# Substitutions in a minibinder against ribosomal protein bL9

The target is large ribosomal subunit protein bL9 from Candidatus Vogelbacteria.

Target sequence: MKVILLKNVPRVGERYEIKEVAPGYARNILFRQNLALPVTPENLKKAKTWQAGRERERAGGEELAETAAKKLTGYTLPMLAKASAEGHLFAGLDKNEVVSALTKETGIKLTAEALALAKPIKSLGLHQLSARLTGGREVQFQILVSPEK

Starting binder: SSLESEVEEDADRFIDYLFEGMKENGPADPEHILRVYRRQVLRLYKKELGPSFTEEDEEALERVFERFRERVLEEWRRRQ

Computed backbone of the complex, before any changes:
């Protein structure tokens, strides 16, 4: 029996794939749990549209990642932070603050999970960070943390 | 001027952290980093002063930046 997956199903397939499965498994597990749809002319047409949309989203993400990689390589992101006389930040700069500043300065949108930052930045000066982009591409850029007045 | 003195004090406070960062991050272009710093400080004071920011203020900042730039480049050469 052919089914259209609505979610990634371990050992069966990925979301929106068409897979052959045992009819009892389809009826008692996949359909009952809303994990798949039966293949009908209507559902097959929808599945092809969904698959094409997913492929366009994936391809668009890879293009954005390449553009981001070119912009970020060798880039120095300016950030402001309040610091003590000894240069220690009163509040550390975390992944979310870095991502927000990067978008504001460059228009590049990353998730916080893309940044390799184990602990918040806690001092003024120059810091190096890595970002993992879509497709596993890794880039390095710098942050210049300047005193805010 | 008091603006010039304030910016000079901030620059002095920052210089040690700048050099530590440049040493730790491999090959660095001190001219590039100085341009980023200059731009960021100009943006800060233009935002803080708003309409009160004058051409005289900008000229004062430029004098401080030139002195800071000279100090950074001289120290960079000394460490090479």
């Amino acid at each position: 029996m052919k089914v259209i997956l609505l979610k990634n199903v371990p050992r069966v397939g990925e979301r929106y794939e068409i897979k052959e499965v045992a009819p009892g498994y389809a009826r008692n597990i996949l359909f009952r749990q809303n994990l798949a749809l039966p293949v009908t002319p209507e559902n097959l047409k929808k599945a092809k549209t969904w698959q094409a949309g997913r492929e366009r989203e994936r391809a668009g993400g890879e293009e954005l990642a390449e553009t981001a990689a070119k912009k970020l390589t060798g880039y120095t992101l300016p950030m402001l932070a309040k610091a003590s006389a000894e240069g220690h930040l009163f509040a550390g700069l975390d992944k979310n603050e870095v991502v927000s500043a990067l978008t504001k300065e460059t228009g590049i949108k990353l998730t916080a999970e893309a940044l390799a930052l184990a602990k918040p930045i806690k001092s003024l000066g120059l810091h190096q960070l890595s970002a993992r982009l879509t497709g596993g591409r890794e880039v390095q850029f710098q942050i210049l943390v300047s005193p805010e007045k | 001027s008091s603006l010039e003195s304030e910016v000079e004090e901030d620059a002095d406070r920052f210089i040690d952290y700048l050099f530590e960062g440049m040493k730790e991050n491999g090959p660095a272009d001190p001219e590039h980093i100085l341009r980023v710093y200059r731009r960021q400080v100009l943006r800060l004071y233009k935002k803080e002063l708003g309409p009160s920011f004058t051409e005289e203020d900008e000229e004062a900042l430029e004098r401080v930046f030139e002195r800071f730039r000279e100090r950074v480049l001289e120290e960079w050469r000394r460490r090479q």

Every structure and outcome here comes from computational prediction, and no binding has been measured.

## Aspartate 10 to leucine

What happens when the binder's aspartate 10, in helix 1, becomes leucine? Predicted affinity increases. Asp10 only grazes the target's Pro147 and Lys149, whereas leucine rests against both and against Glu148. A nonpolar side chain probably suits the proline ring and avoids placing an acid near the glutamate. This variant becomes the parent sequence, the baseline for comparison.

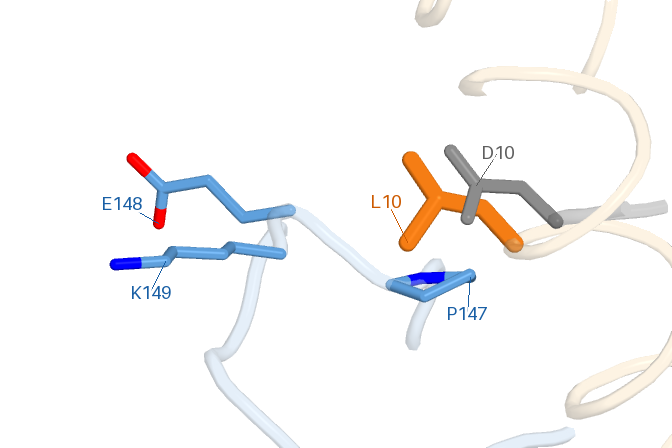
Aspartate 10 to leucine beside Pro147, Glu148 and Lys149, with the old side chain gray, the new one orange and target residues blue. Dashes in these pictures mark polar contacts in a single prediction; the text goes by what most predictions agree on, which may be fewer bonds.

## Glycine 21 to leucine, valine 36 to histidine

How does the parent respond to glycine 21 to leucine in helix 1 with valine 36 to histidine in helix 2? The variant ranks far lower, and the calculation finds no reliable binding arrangement. In the parent, Gly21 brushes the target's Leu126, and Val36 lies against Thr76 and Leu144. Either larger side chain could crowd the interface, but their effects cannot be separated.

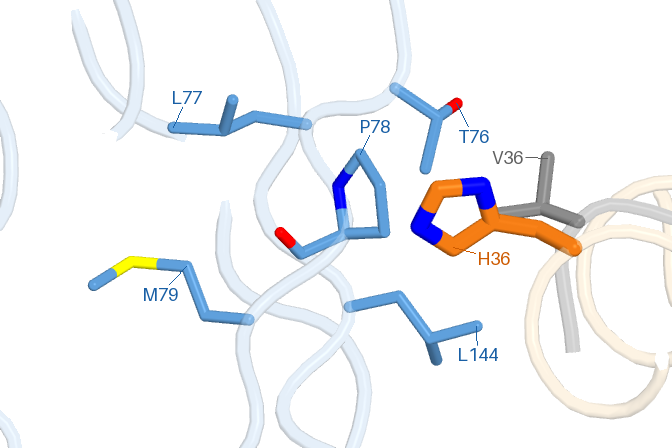
Valine 36 to histidine, laid onto the parent's pose, near target residues Thr76, Pro78 and Leu144.

## Glutamine 40 to alanine

What follows from shortening glutamine 40 to alanine in helix 2? The variant is predicted to bind more tightly. Gln40 presses against the target's Pro78 and Leu80, which alanine hardly reaches. Despite the reduced contact, removing a polar amide from this nonpolar surface may help, as may alanine's preference for helices. Ala40 joins the parent sequence.

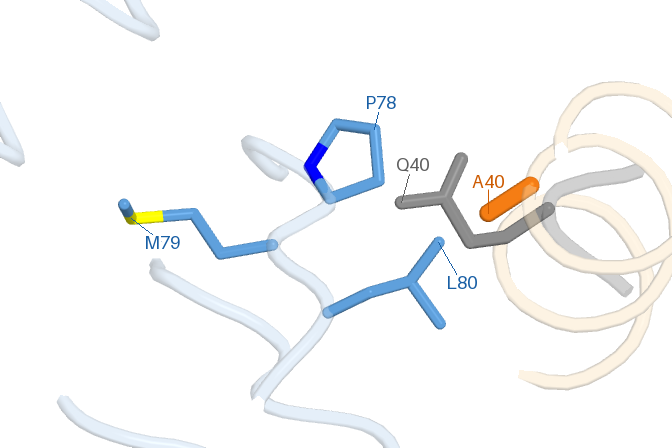
Glutamine 40 to alanine beside the target's Pro78, Met79 and Leu80.

## Arginine 13 to glutamate

What does reversing a charge in helix 1, arginine 13 to glutamate, do? Predicted affinity decreases sharply. Arg13 hydrogen-bonds to the backbone of the target's Ala83 and lies along Ser84 and Ala85. Glutamate keeps no lasting contact, plausibly because it is shorter and cannot donate a hydrogen bond to a backbone carbonyl.

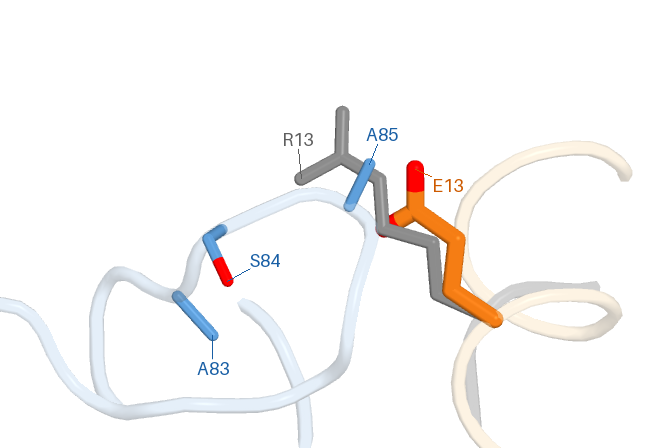
Arginine 13 to glutamate near the target's Ala83, Ser84 and Ala85.

## Glutamate 4 to arginine

How does glutamate 4 to arginine, early in helix 1, fare? The calculation strongly disfavors it. Neither side chain stays in touch with the target, and although the contacts of the binder's Glu6, Leu10 and Arg13 shift, they offer no clear explanation. One possibility is that a positive charge destabilizes the helix's amino end.

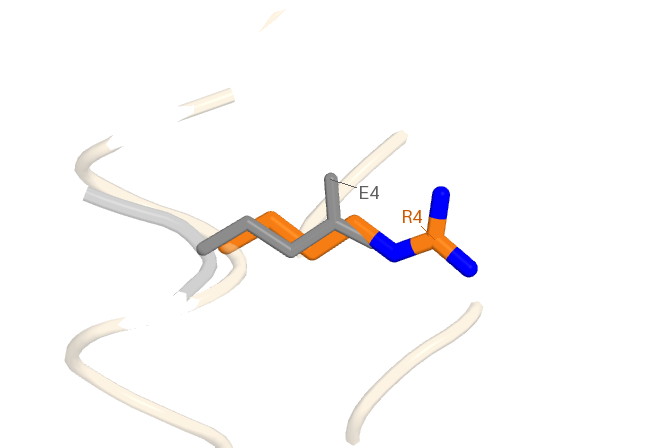
Glutamate 4 to arginine, with no target residue close enough to draw.

## Serine 2 to leucine, glutamate 4 to arginine

What if serine 2 to leucine accompanies glutamate 4 to arginine? This variant also ranks far below the parent. Neither position has a steady target contact before or after, but the binder's Arg13 loses its hold on the target's Ala83 and Ala85. Arg4 alone is enough for a large drop, so Leu2's own effect is unclear.

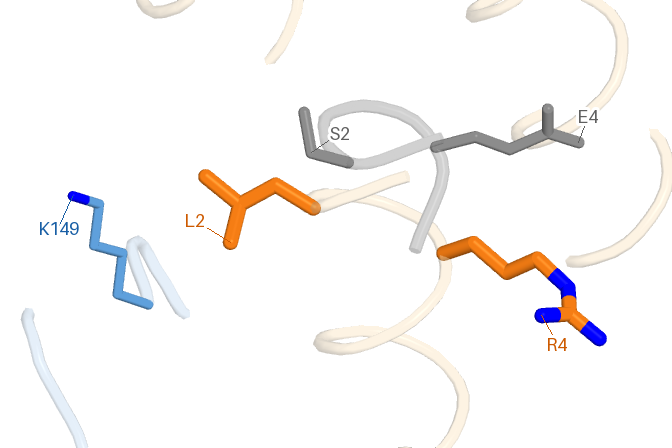
Serine 2 to leucine and glutamate 4 to arginine, with the old binder laid onto the new pose and the target's Lys149 drawn.

## Isoleucine 33 to leucine

Does swapping isomers in helix 2, isoleucine 33 to leucine, matter? Predicted affinity is essentially unchanged. Ile33 meets the target's Thr76, Leu126 and Leu144, while leucine retains only Leu126. That hydrophobic contact may suffice, and the parent keeps isoleucine.

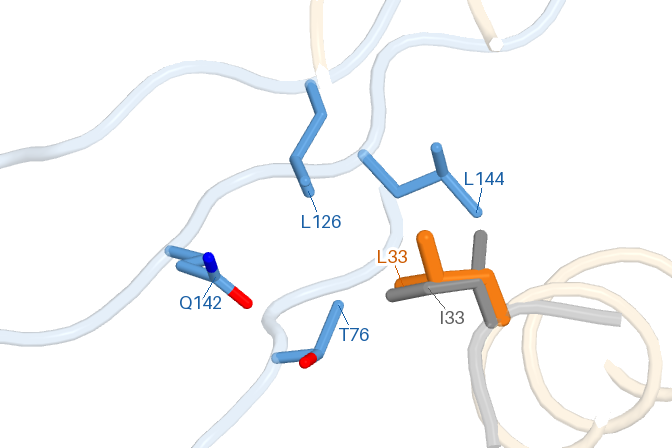
Isoleucine 33 to leucine among the target's Thr76, Leu126, Gln142 and Leu144.

## Asparagine 25 to phenylalanine, valine 64 to alanine

What comes of asparagine 25 to phenylalanine, in a loop, plus valine 64 to alanine, in helix 3? The variant is predicted to bind more weakly. Asn25 hydrogen-bonds to the target backbone at Leu126 and Gln128. Phenylalanine leans on these and His127 but cannot form such bonds. Position 64 is off the interface, though alanine might loosen the binder's fold, so either substitution could be responsible.

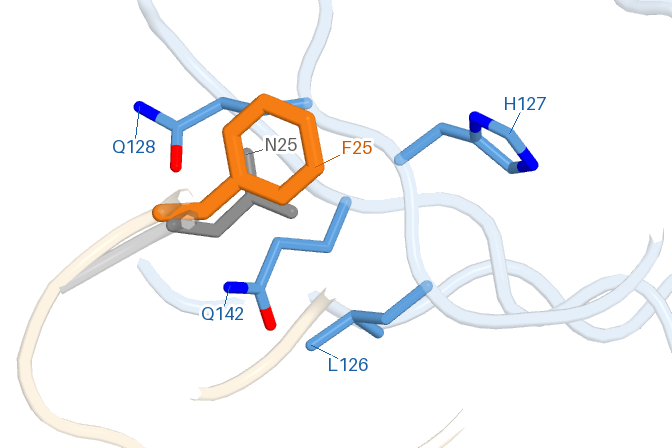
Asparagine 25 to phenylalanine beside the target's Leu126, His127 and Gln128.

## Leucine 10 to glutamate

How is the binder affected by leucine 10 to glutamate? It ranks much lower. Leu10 contacts the target's Pro147 and Glu148, whereas glutamate contacts Pro147 and Lys149 and hydrogen-bonds to the latter's backbone. The binder's Glu6 also loses contact with Lys149. Since both aspartate and glutamate trail leucine, this site seems to prefer a nonpolar group to an acid, even one that makes a hydrogen bond.

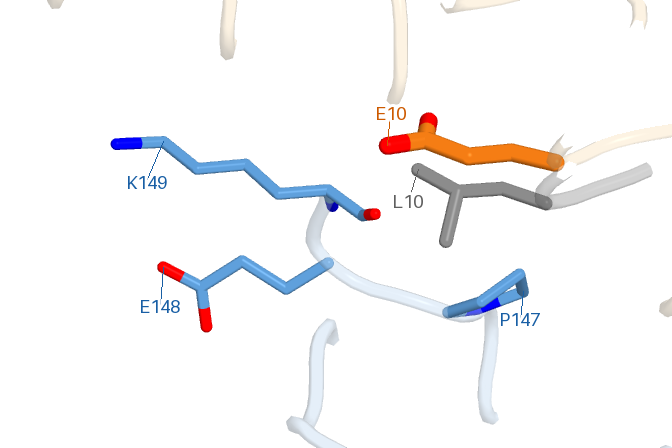
Leucine 10 to glutamate beside the target's Pro147, Glu148 and Lys149.

## Asparagine 25 to serine

What is the effect of asparagine 25 to serine? The variant ranks about level with the parent. Serine gives up the hydrogen bonds to the target's Leu126 and Gln128, only skimming those residues and Gln142. The bonds thus appear dispensable, so their loss alone is unlikely to explain the earlier Phe25 variant. Asn25 stays.

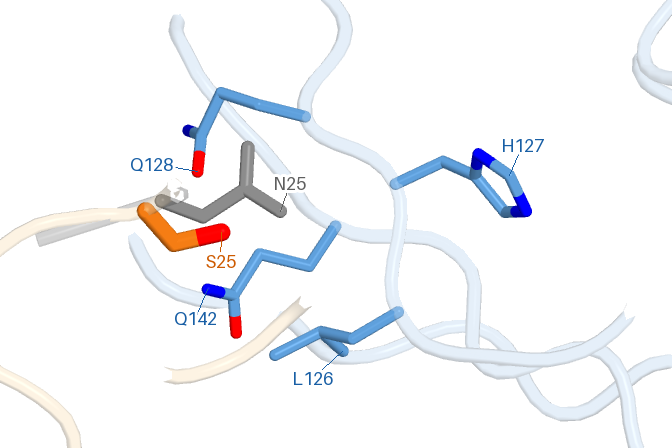
Asparagine 25 to serine near the target's Leu126, His127, Gln128 and Gln142.

## Tyrosine 17 to proline, leucine 44 to histidine

Where does tyrosine 17 to proline in helix 1, paired with leucine 44 to histidine in helix 2, leave the design? The calculation favors this variant. Tyr17 hydrogen-bonds to the backbone of the target's Glu86 and also touches Gly87, Ser123 and Leu124, while proline keeps only Leu124. His44 meets the target's Leu80 just as leucine does.

Elsewhere, the binder's Leu10, Phe14 and Ala40 gain contact with the target's Lys149, Leu124 and Pro78, respectively. Proline often bends helices and might reseat this one, but neither substitution can be credited separately. Both enter the parent sequence.

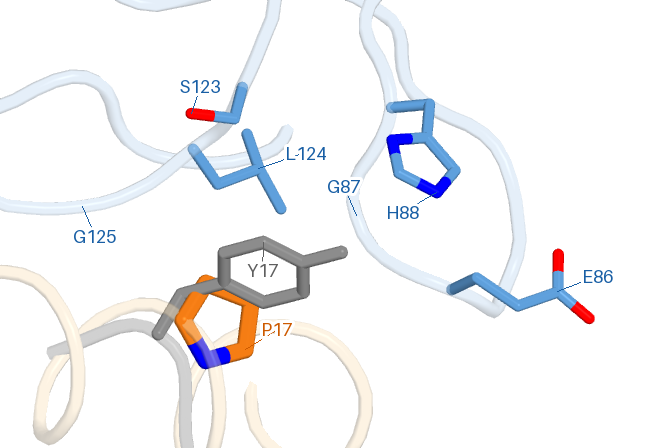
Tyrosine 17 to proline beside the target's Glu86, Gly87, Ser123 and Leu124.

## Valine 36 to glutamine, tyrosine 37 to threonine

What results from valine 36 to glutamine and tyrosine 37 to threonine, neighbors in helix 2? Predicted affinity decreases steeply. Val36 nestles among the target's Thr76, Pro78 and Leu144, but glutamine holds only Thr76. Tyr37 covers the target's Ser146, which threonine scarcely reaches. Lost nonpolar packing is a likely cause, though each position's share is unknown.

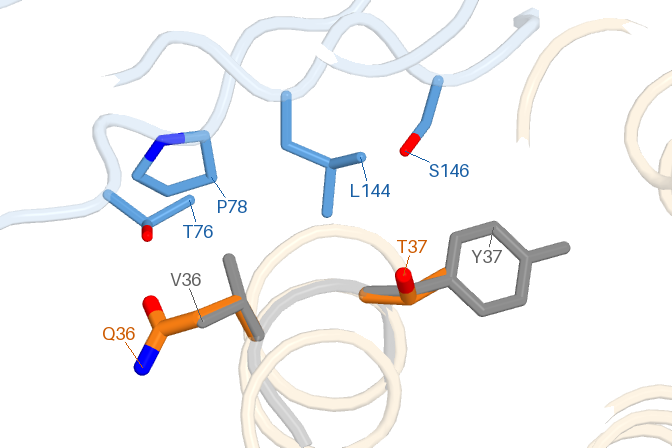
Valine 36 to glutamine and tyrosine 37 to threonine, with the target's Thr76, Pro78, Leu144 and Ser146.

## Arginine 43 to alanine

How much does arginine 43 to alanine, in helix 2, change? The ranking hardly moves. Arg43 forms a salt bridge with the target's Glu105, and alanine has no steady contact. The ion pair may add little because water competes for both charges. The parent retains Arg43.

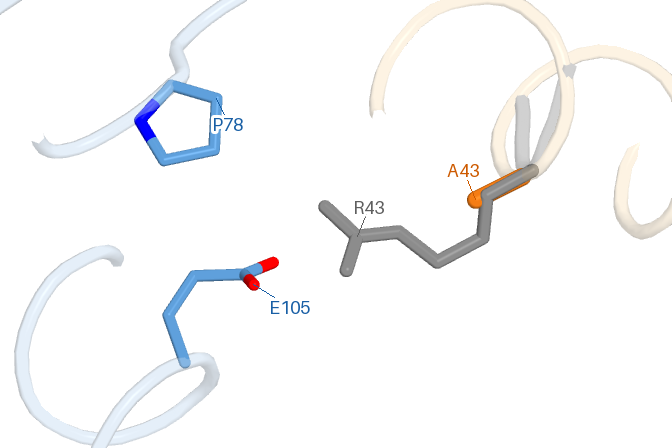
Arginine 43 to alanine near the target's Pro78 and Glu105.

## Glutamate 6 to leucine

What about glutamate 6 to leucine in helix 1? Predicted affinity stays about the same. Glu6's salt bridge to the target's Lys149 disappears and leucine makes no replacement, while the binder's His44 gains contact with the target's Glu148. This ion pair also seems optional, and the substitution is not carried forward.

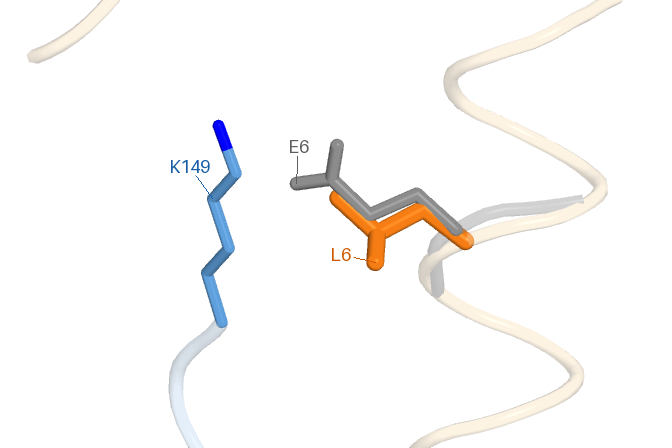
Glutamate 6 to leucine near the target's Lys149.

## Phenylalanine 14 to leucine, proline 17 to tryptophan

How do phenylalanine 14 to leucine and proline 17 to tryptophan act together in helix 1? The calculation neither favors nor disfavors the pair. Phe14 spans the target's Leu124, Leu144, Ser146 and Pro147, but leucine reaches only Pro147. Tryptophan keeps proline's contact with Leu124, adds Gly87, His88 and Ser123, and hydrogen-bonds to the Glu86 backbone. Gains at one position may offset losses at the other, and the parent is unchanged.

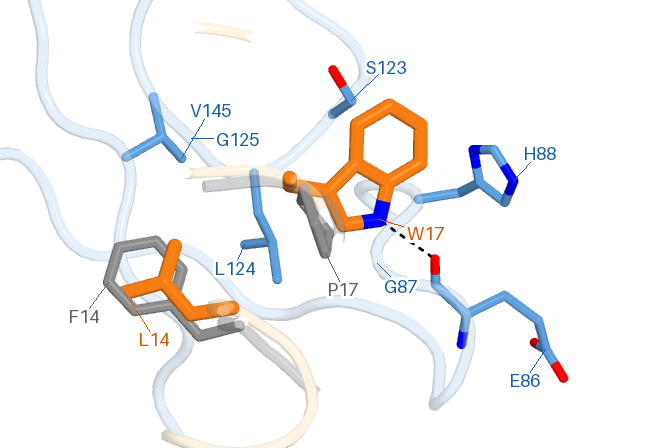
Phenylalanine 14 to leucine and proline 17 to tryptophan, with target residues including Glu86, His88, Ser123 and Leu124.

## Arginine 43 to histidine

What does arginine 43 to histidine bring? The variant is predicted to bind about as tightly as the parent. Like alanine, histidine loses the salt bridge to the target's Glu105 and forms no other lasting contact, again suggesting a tolerant position. It is not adopted.

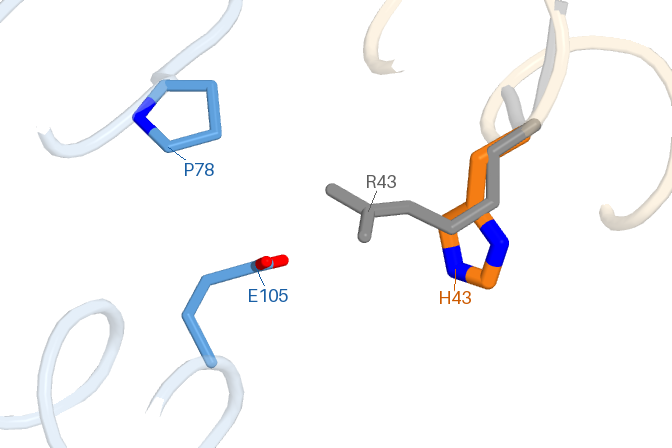
Arginine 43 to histidine near the target's Pro78 and Glu105.

## The resulting design and what bL9 wants

The best design carries Leu10, Pro17, Ala40 and His44. It ranks far higher than the starting binder, and its interface is predicted with confidence.

Final sequence: SSLESEVEELADRFIDPLFEGMKENGPADPEHILRVYRRAVLRHYKKELGPSFTEEDEEALERVFERFRERVLEEWRRRQ

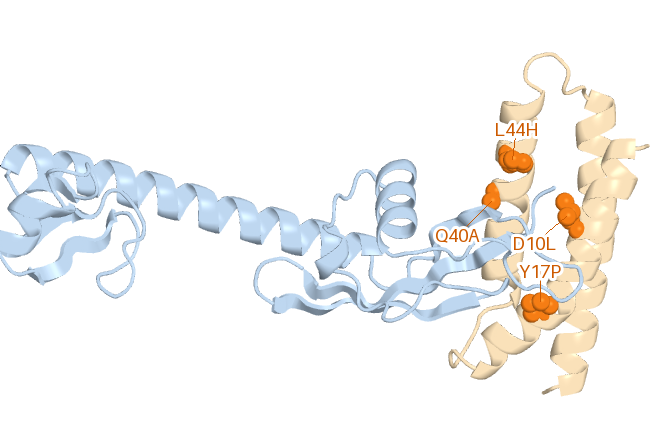
The final complex, with the target pale blue, the binder pale orange and side chains that differ from the start as orange spheres.

The predictions favor a largely nonpolar binder face, with leucine at 10 against the target's Pro147 and a small alanine at 40 over Pro78. Binder position 33 accepts isoleucine or leucine against the target's Leu126. Phe14, Val36 and Tyr37 cover the target surface around Leu144 and Ser146, though each is changed only in a pair. Among polar contacts, Arg13's reach to the target's Ala83 backbone appears most valuable, while the salt bridges from binder positions 6 and 43 and the hydrogen bonds from 25 seem expendable. Pro17 and His44 are supported only together.

The calculations argue against acids at binder positions 10 and 13, and against arginine at 4 despite its lack of target contact. They also disfavor Phe25 combined with Ala64 and, more strongly, both variants that replace Val36 with a larger polar residue, although each includes another substitution.